# Interface swaps in a minibinder against a Bacteroidota PsbP C-terminal domain-containing protein

Target, a PsbP C-terminal domain-containing protein from Bacteroidota: MKHTTFSIIFFTLFLSACHYSKQWTTVSVNNEFSAAVPSWMNKTDELLPGAPLQYSNRFRSVYFVVIKDKQDTLPPFAEYAARNISVLKNVMQKAQVADSSAAELGGLQGVHSEVMGNMGKEKIFYSHYSLEGRKGYNYQVCVWTRGEERKLRYKDDLNGMLESFKAL

Starting minibinder: SDEEDEEEEIKLSEEHASAMEKVLEAYKASGGKDRKLRNELLFMYRVGVLMFKVLFPKPSKRFDELLDEVYRVLFGQ

Modelled complex:
């Protein structure tokens, strides 16, 4: 009587680990630009009326917009970019630019800025591009969330959406 | 405090609405032809929408109506 049936136990240990793969969807807007969003982001038109791309998850407090501005109605790009940051600072209390630099995104040149401030008791974090387009339009590409915990939790998702922008 | 935060939000909303209304009136008085006023109005509109429609739980009816008017003036709707 020396039969030990350990084979079943070892077999169950080799069941494949279920890998969560986050699904991302690429969206193309009017053949002008593309971006990508995680599957849990919902398309909306309530963030900034008239903006050509808007996604949110209000439960997670994660937001993504692309704004398109016609160049012939705007100041020169340097002023345009500065005014866009001023808008972000004006929507928050104690707002500050944590970082700002010349940058490229999606084939366009512009300015990348990290902006933070307060709304009530919560800190808000924005990551923003102002971009000078080649076809008579400028773009703003912006993601934001609230709270230090969400900034850390959704860092890769926020950066992924932001950096997915590509001018077509 | 929640009550103190709510009072500050209302004050900021009223201050922004008043400033935006002044720029809107000046832009209309120019016959809709002053590009500097249009740009200022556009940027103030974006502050108003982002701050008070996205971030406030319940903006006032008057403020919503002002934003709708500014949208129509800027974008022809």
């Amino acid at each position: 009587m020396k039969h030990t049936t350990f084979s079943i136990i070892f077999f169950t240990l080799f069941l494949s680990a279920c890998h969560y793969s986050k699904q991302w969807t690429t969206v193309s807007v009017n053949n002008e630009f593309s971006a990508a969003v995680p599957s849990w982001m919902n398309k909306t038109d309530e963030l900034l009326p008239g903006a050509p791309l808007q996604y949110s998850n209000r439960f997670r407090s994660v937001y993504f917009v692309v704004i398109k501005d016609k160049q012939d109605t705007l100041p020169p790009f340097a002023e345009y970019a500065a005014r866009n940051i001023s808008v972000l600072k004006n929507v928050m209390q104690k707002a500050q630019v944590a970082d700002s630099s010349a940058a490229e995104l999606g084939g366009l040149q512009g300015v990348h800025s990290e902006v933070m401030g307060n709304m009530g008791k919560e800190k808000i974090f924005y990551s923003h591009y102002s971009l000078e387009g080649r076809k008579g339009y400028n773009y703003q590409v912006c993601v934001w969330t609230r709270g230090e915990e969400r900034k850390l939790r959704y860092k890769d998702d926020l950066n992924g959406m932001l950096e997915s922008f590509k001018a077509l | 405090s929640d009550e103190e935060d709510e009072e500050e939000e209302i004050k900021l909303s009223e201050e922004h609405a008043s400033a935006m209304e002044k720029v809107l009136e000046a832009y209309k008085a120019s016959g809709g032809k002053d590009r500097k006023l249009r740009n200022e109005l556009l940027f103030m509109y974006r502050v108003g929408v982002l701050m008070f429609k996205v971030l406030f739980p319940k903006p006032s009816k008057r403020f919503d109506e002002l934003l709708d008017e500014v949208y129509r003036v800027l974008f022809g709707q």

All structures and outcomes here were computed, and no affinity was measured.

## S1D+V47I+M51F+Y71R

In the starting design, the initial lead, S1 grazed target K121, V47 met target V87 and V91, M51 met V91, and Y71 rested on target P49. The variant's predicted binding underperformed the current lead's. It could not be placed reliably on the target, and no individual swap could be blamed.

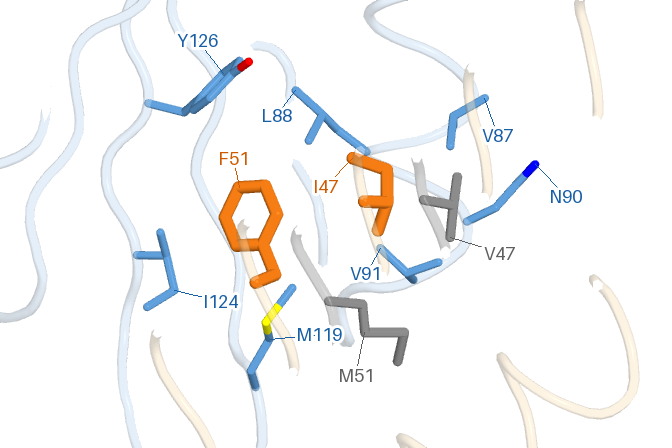
M51F and V47I near target V87, L88 and V91, with old side chains gray, new ones orange and target residues blue. Dashes in these pictures mark polar contacts in a single prediction; only those that persist from model to model count as bonds in the text.

## R35K+F43Y+M51I+V54P

Binder R35 hydrogen-bonded to the target's D72 backbone, while F43 lay against target Y80, R83 and V87, M51 against V91, and V54 against L47. The variant was predicted to perform far worse than the current lead. Its placement was uncertain. Proline may have distorted the binder's second helix, although its effect was not isolated.

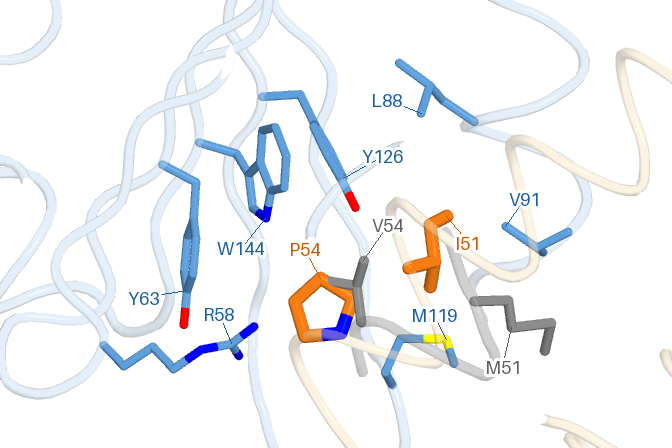
M51I and V54P near target Y63, V91 and W144.

## E8D+R38H+V47I+V54I

Binder E8 and R38 skimmed target Q93 and T73, respectively; V47 contacted target V87 and V91, and V54 contacted L47. Carrying these swaps, the binder was impaired in predicted binding relative to the current lead. No dependable complex emerged to explain the loss.

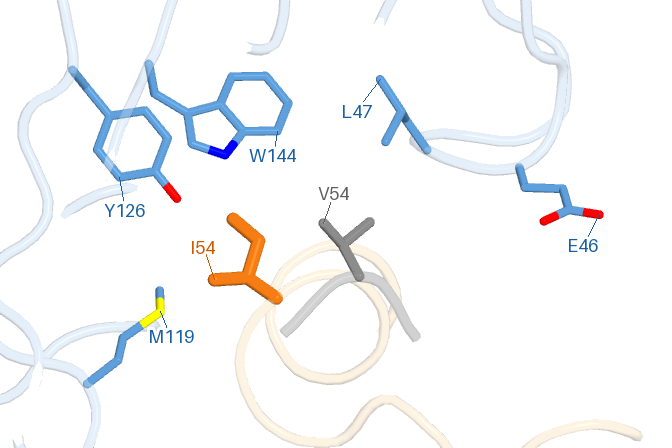
V54I near target E46, L47 and W144.

## R46L

Binder R46 lay along target L48 and I67 and formed a salt bridge with D69. The binder bearing R46L was predicted to stick far worse than the current lead. Its binding mode was unresolved. Leucine offers nonpolar surface but no charge, so losing the salt bridge was a likely cause.

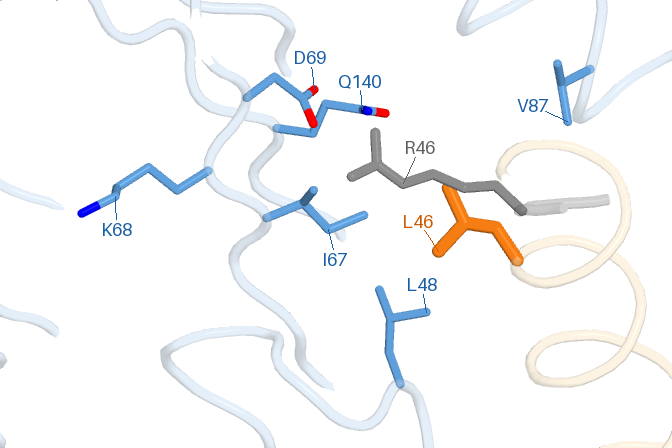
R46L near target L48, I67 and D69.

## S1G+L12Y+V47P+L50Q

Binder S1 and L12 brushed target K121 and Q93, respectively; V47 sat against target V87 and V91, and L50 against W144. The variant's modelled binding fell short of the current lead's. No trustworthy arrangement was found. A mid-helix proline and a polar glutamine facing a nonpolar surface were both plausible liabilities.

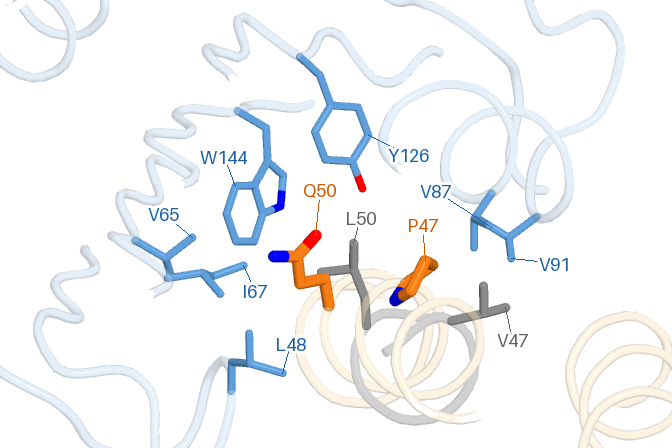
L50Q and V47P near target V87, V91 and W144.

## Y71F

Y71, on the binder's third helix, leaned on target P49. The variant was expected to perform worse against the target than the current lead. It lacked a well-defined placement, and the original contact did not explain why removing a hydroxyl should matter.

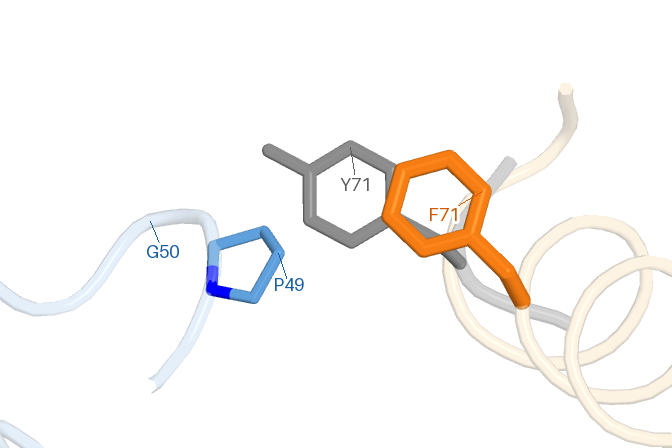
Y71F beside target P49 and G50.

## L55F

L55, on the binder's second helix, only just reached target M119 and Y126. Carrying L55F, the binder was improved in predicted binding and became the current lead. F55 lay against Y63, I124, W144 and R146 on the target's strands. Binder L50 also gained target L47 and L48, while V54 lost L47. The larger ring probably filled a partly aromatic site that leucine had left underoccupied.

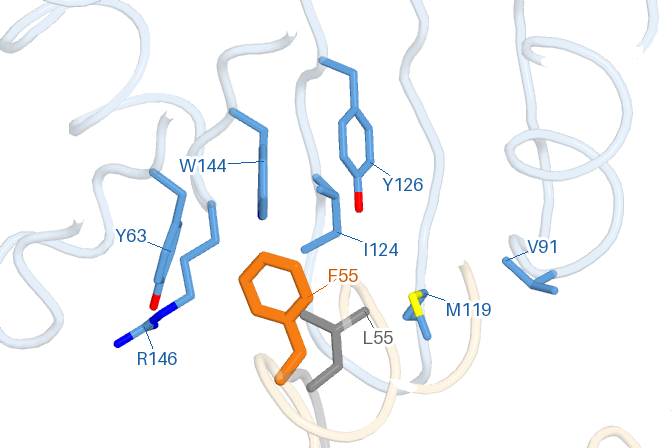
L55F among target Y63, I124, W144 and R146.

## R46F

In the L55F lead, R46 still contacted target L48 and I67 and paired with D69. The binder bearing R46F was predicted to stick far worse than the current lead. It had no credible docked position. Like leucine, phenylalanine cannot pair with aspartate, suggesting that bulk was no substitute for charge.

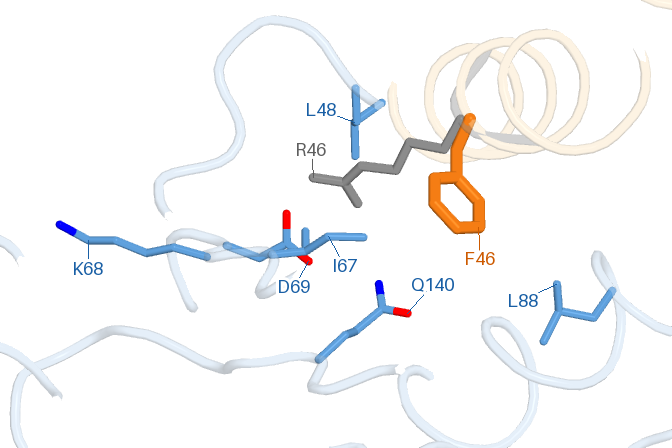
R46F, overlaid on the earlier design's pose, near target L48, I67 and D69.

## L50I

Binder L50 nestled against target L47, L48 and W144. The variant's predicted binding underperformed the current lead's. I50 kept L48 and W144 but lost L47, and a new contact between binder E8 and target Q93 did not compensate. Branching closer to the backbone may have made isoleucine a poorer fit.

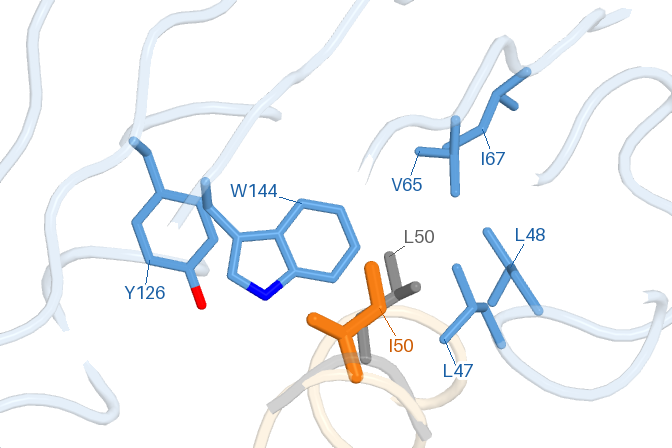
L50I near target L47, L48 and W144.

## N39D

Binder N39 hydrogen-bonded to the backbone of target T73. The variant was computed to perform far worse than the current lead. Its position on the target was indeterminate. Asparagine can donate a hydrogen bond to a backbone carbonyl, whereas charged aspartate cannot, which may account for the loss.

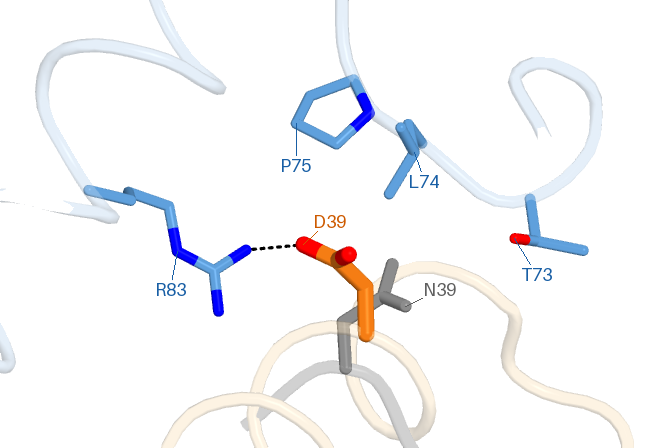
N39D near target T73, L74 and P75.

## D5E+H16V+R46M+V49L

Binder D5 formed a salt bridge with target K121, and H16 grazed target V91. Binder R46 engaged target L48, I67 and D69, and V49 touched L48. With these swaps, predicted binding was severely impaired relative to the current lead. No reliable complex was obtained. Given the earlier results at position 46, losing arginine could have sufficed, leaving the other swaps unjudged.

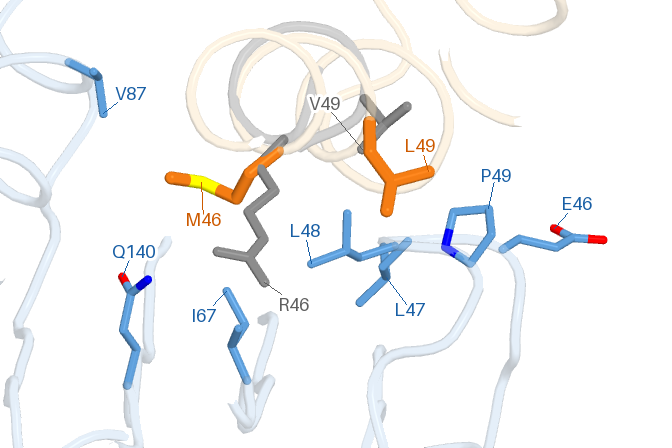
R46M and V49L, overlaid on the earlier design's pose, near target L48, P49 and I67.

## M51I

In the current lead, M51 reached among target L88, V91, M92, M119 and Y126. The binder bearing M51I was predicted to stick far worse than that lead. It could not be docked with confidence. Shorter, beta-branched isoleucine probably failed to span this hydrophobic pocket, and may also have hurt the earlier combination containing it.

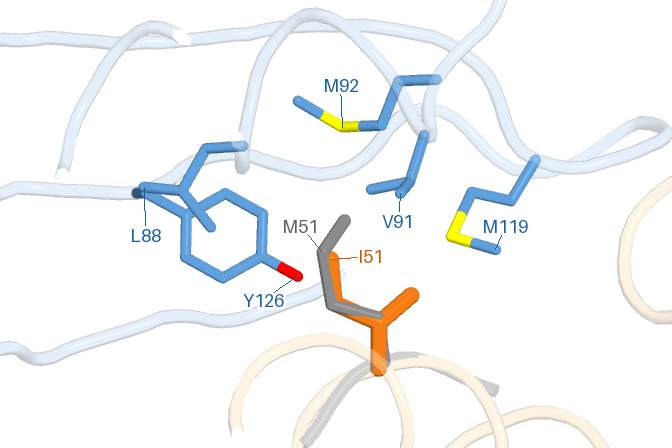
M51I near target L88, V91, M92, M119 and Y126.

## V49M

Binder V49 touched L48 in a target loop. The variant's predicted binding far outperformed the current lead's, so V49M was carried forward with L55F. M49 kept L48 and added target P49, while binder E8 gained target G120. The longer, flexible side chain probably covered more of the loop's nonpolar surface.

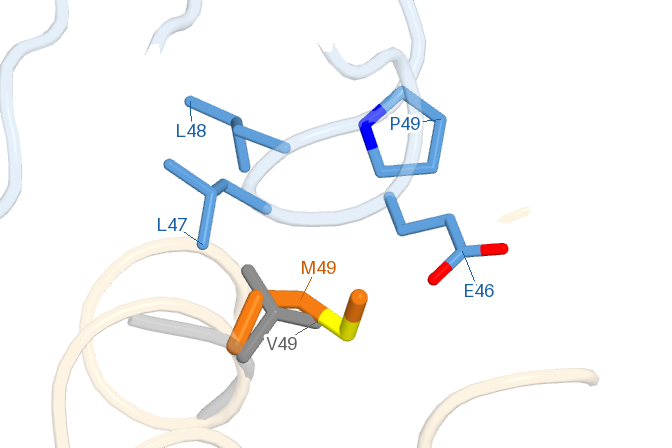
V49M beside target L47, L48 and P49.

## E40P

Binder E40, initially salt-bridged to target R83, made only marginal contact with it in the current lead. The variant was predicted to perform worse than that lead. P40 had no persistent target contact, and binder F55 lost target Y63. Proline may have disturbed the helix that carried most of the interface.

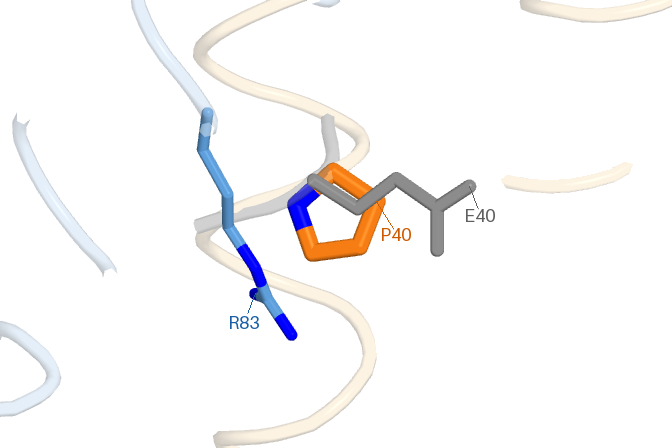
E40P near target R83.

## Q77R

Q77, at the binder's C terminus, had no consistent contact with the target. Carrying Q77R, the binder was essentially unchanged in predicted binding, and the current lead was kept. R77 also stayed clear of the target, presumably leaving its charge without a partner there.

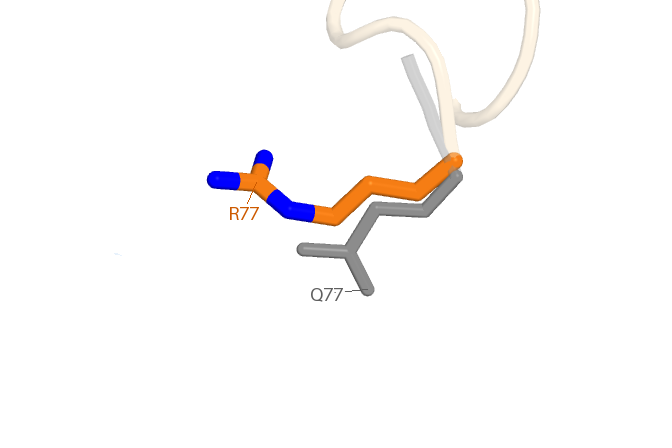
Q77R, with no target residue close enough to be drawn.

## Y71K

By this stage, binder Y71 only brushed target P49. The binder bearing Y71K was expected to stick about as well as the current lead, which was retained. K71 made the same glancing contact. The position appeared tolerant in this background, although Y71F had set back the starting design.

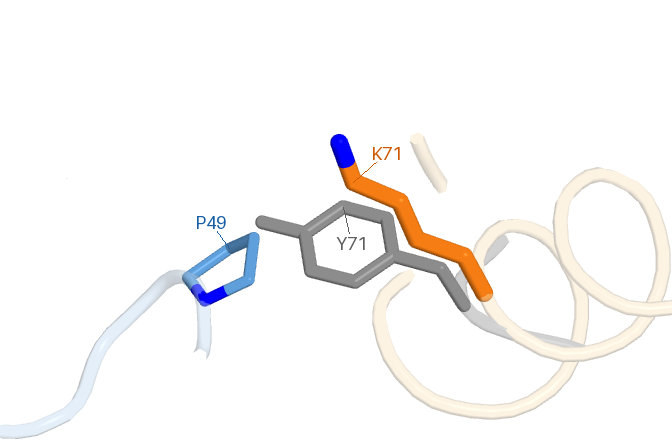
Y71K beside target P49.

## H16F+F43Y+L50M+M51F

Binder H16 skimmed target V91, and F43 met target R83 and V87. Binder L50 contacted target L47, L48 and W144, while M51 occupied the pocket of L88, V91, M92, M119 and Y126. The variant's predicted binding surpassed the current lead's, and all four swaps were kept.

F16 covered target V87 and V91, while Y43 retained only R83. M50 exchanged target L47 for C142, kept L48 and W144, and hydrogen-bonded to W144 through its backbone. F51 met target L88, M119, I124, Y126 and W144. Binder M44 gained target V87, and V47 traded V91 for L88. Fuller hydrophobic packing was a plausible cause, but no swap could be credited alone. F43Y and M51F had each appeared in poorer combinations, which evidently did not rule them out.

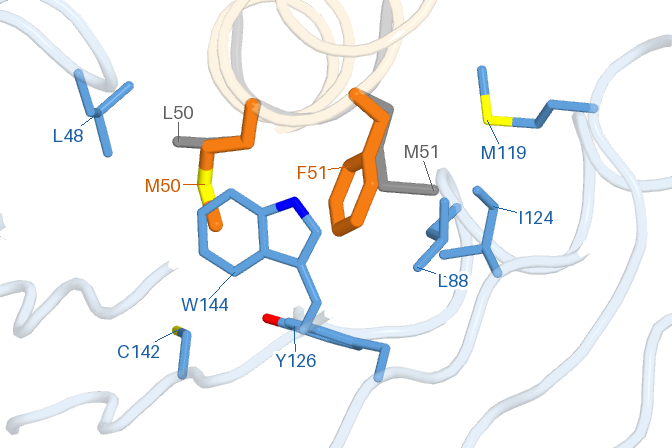
M51F and L50M among target L48, L88, Y126, C142 and W144.

## Resulting design and target preferences

The best design carried H16F+F43Y+V49M+L50M+M51F+L55F. It gave a confidently modelled interface and was predicted to bind far better than the starting design.

Final sequence: SDEEDEEEEIKLSEEFASAMEKVLEAYKASGGKDRKLRNELLYMYRVGMMFFKVFFPKPSKRFDELLDEVYRVLFGQ

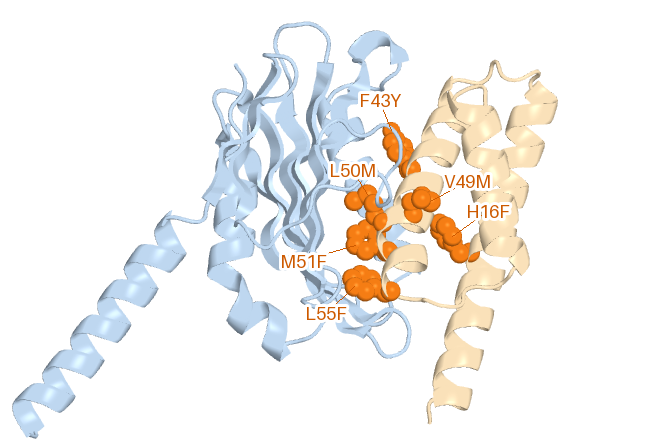
The whole final complex, with the target pale blue, the binder pale orange and side chains that differ from the start as orange spheres.

The predictions favored large nonpolar side chains along the binder's second helix. The clearest cases were phenylalanine at 55, against target Y63, I124, W144 and R146, and methionine at 49, over target L48 and P49. M50 and F51 near target W144, F16 over target V87 and V91, and Y43 beside target R83 were supported only as a group.

Around this core, the models favored keeping binder R46 for its salt bridge to target D69, and N39 for its hydrogen bond to the target's T73 backbone. Binder D5, R35 and E40 made further polar contacts with target K121, D72 and R83, respectively, though their contributions were less clearly established. Position 77, and position 71 in a later lead, tolerated a positive charge without benefit.

The predictions argued against uncharged replacements at binder position 46, aspartate at 39, isoleucine at 50 or 51, and proline within the second helix.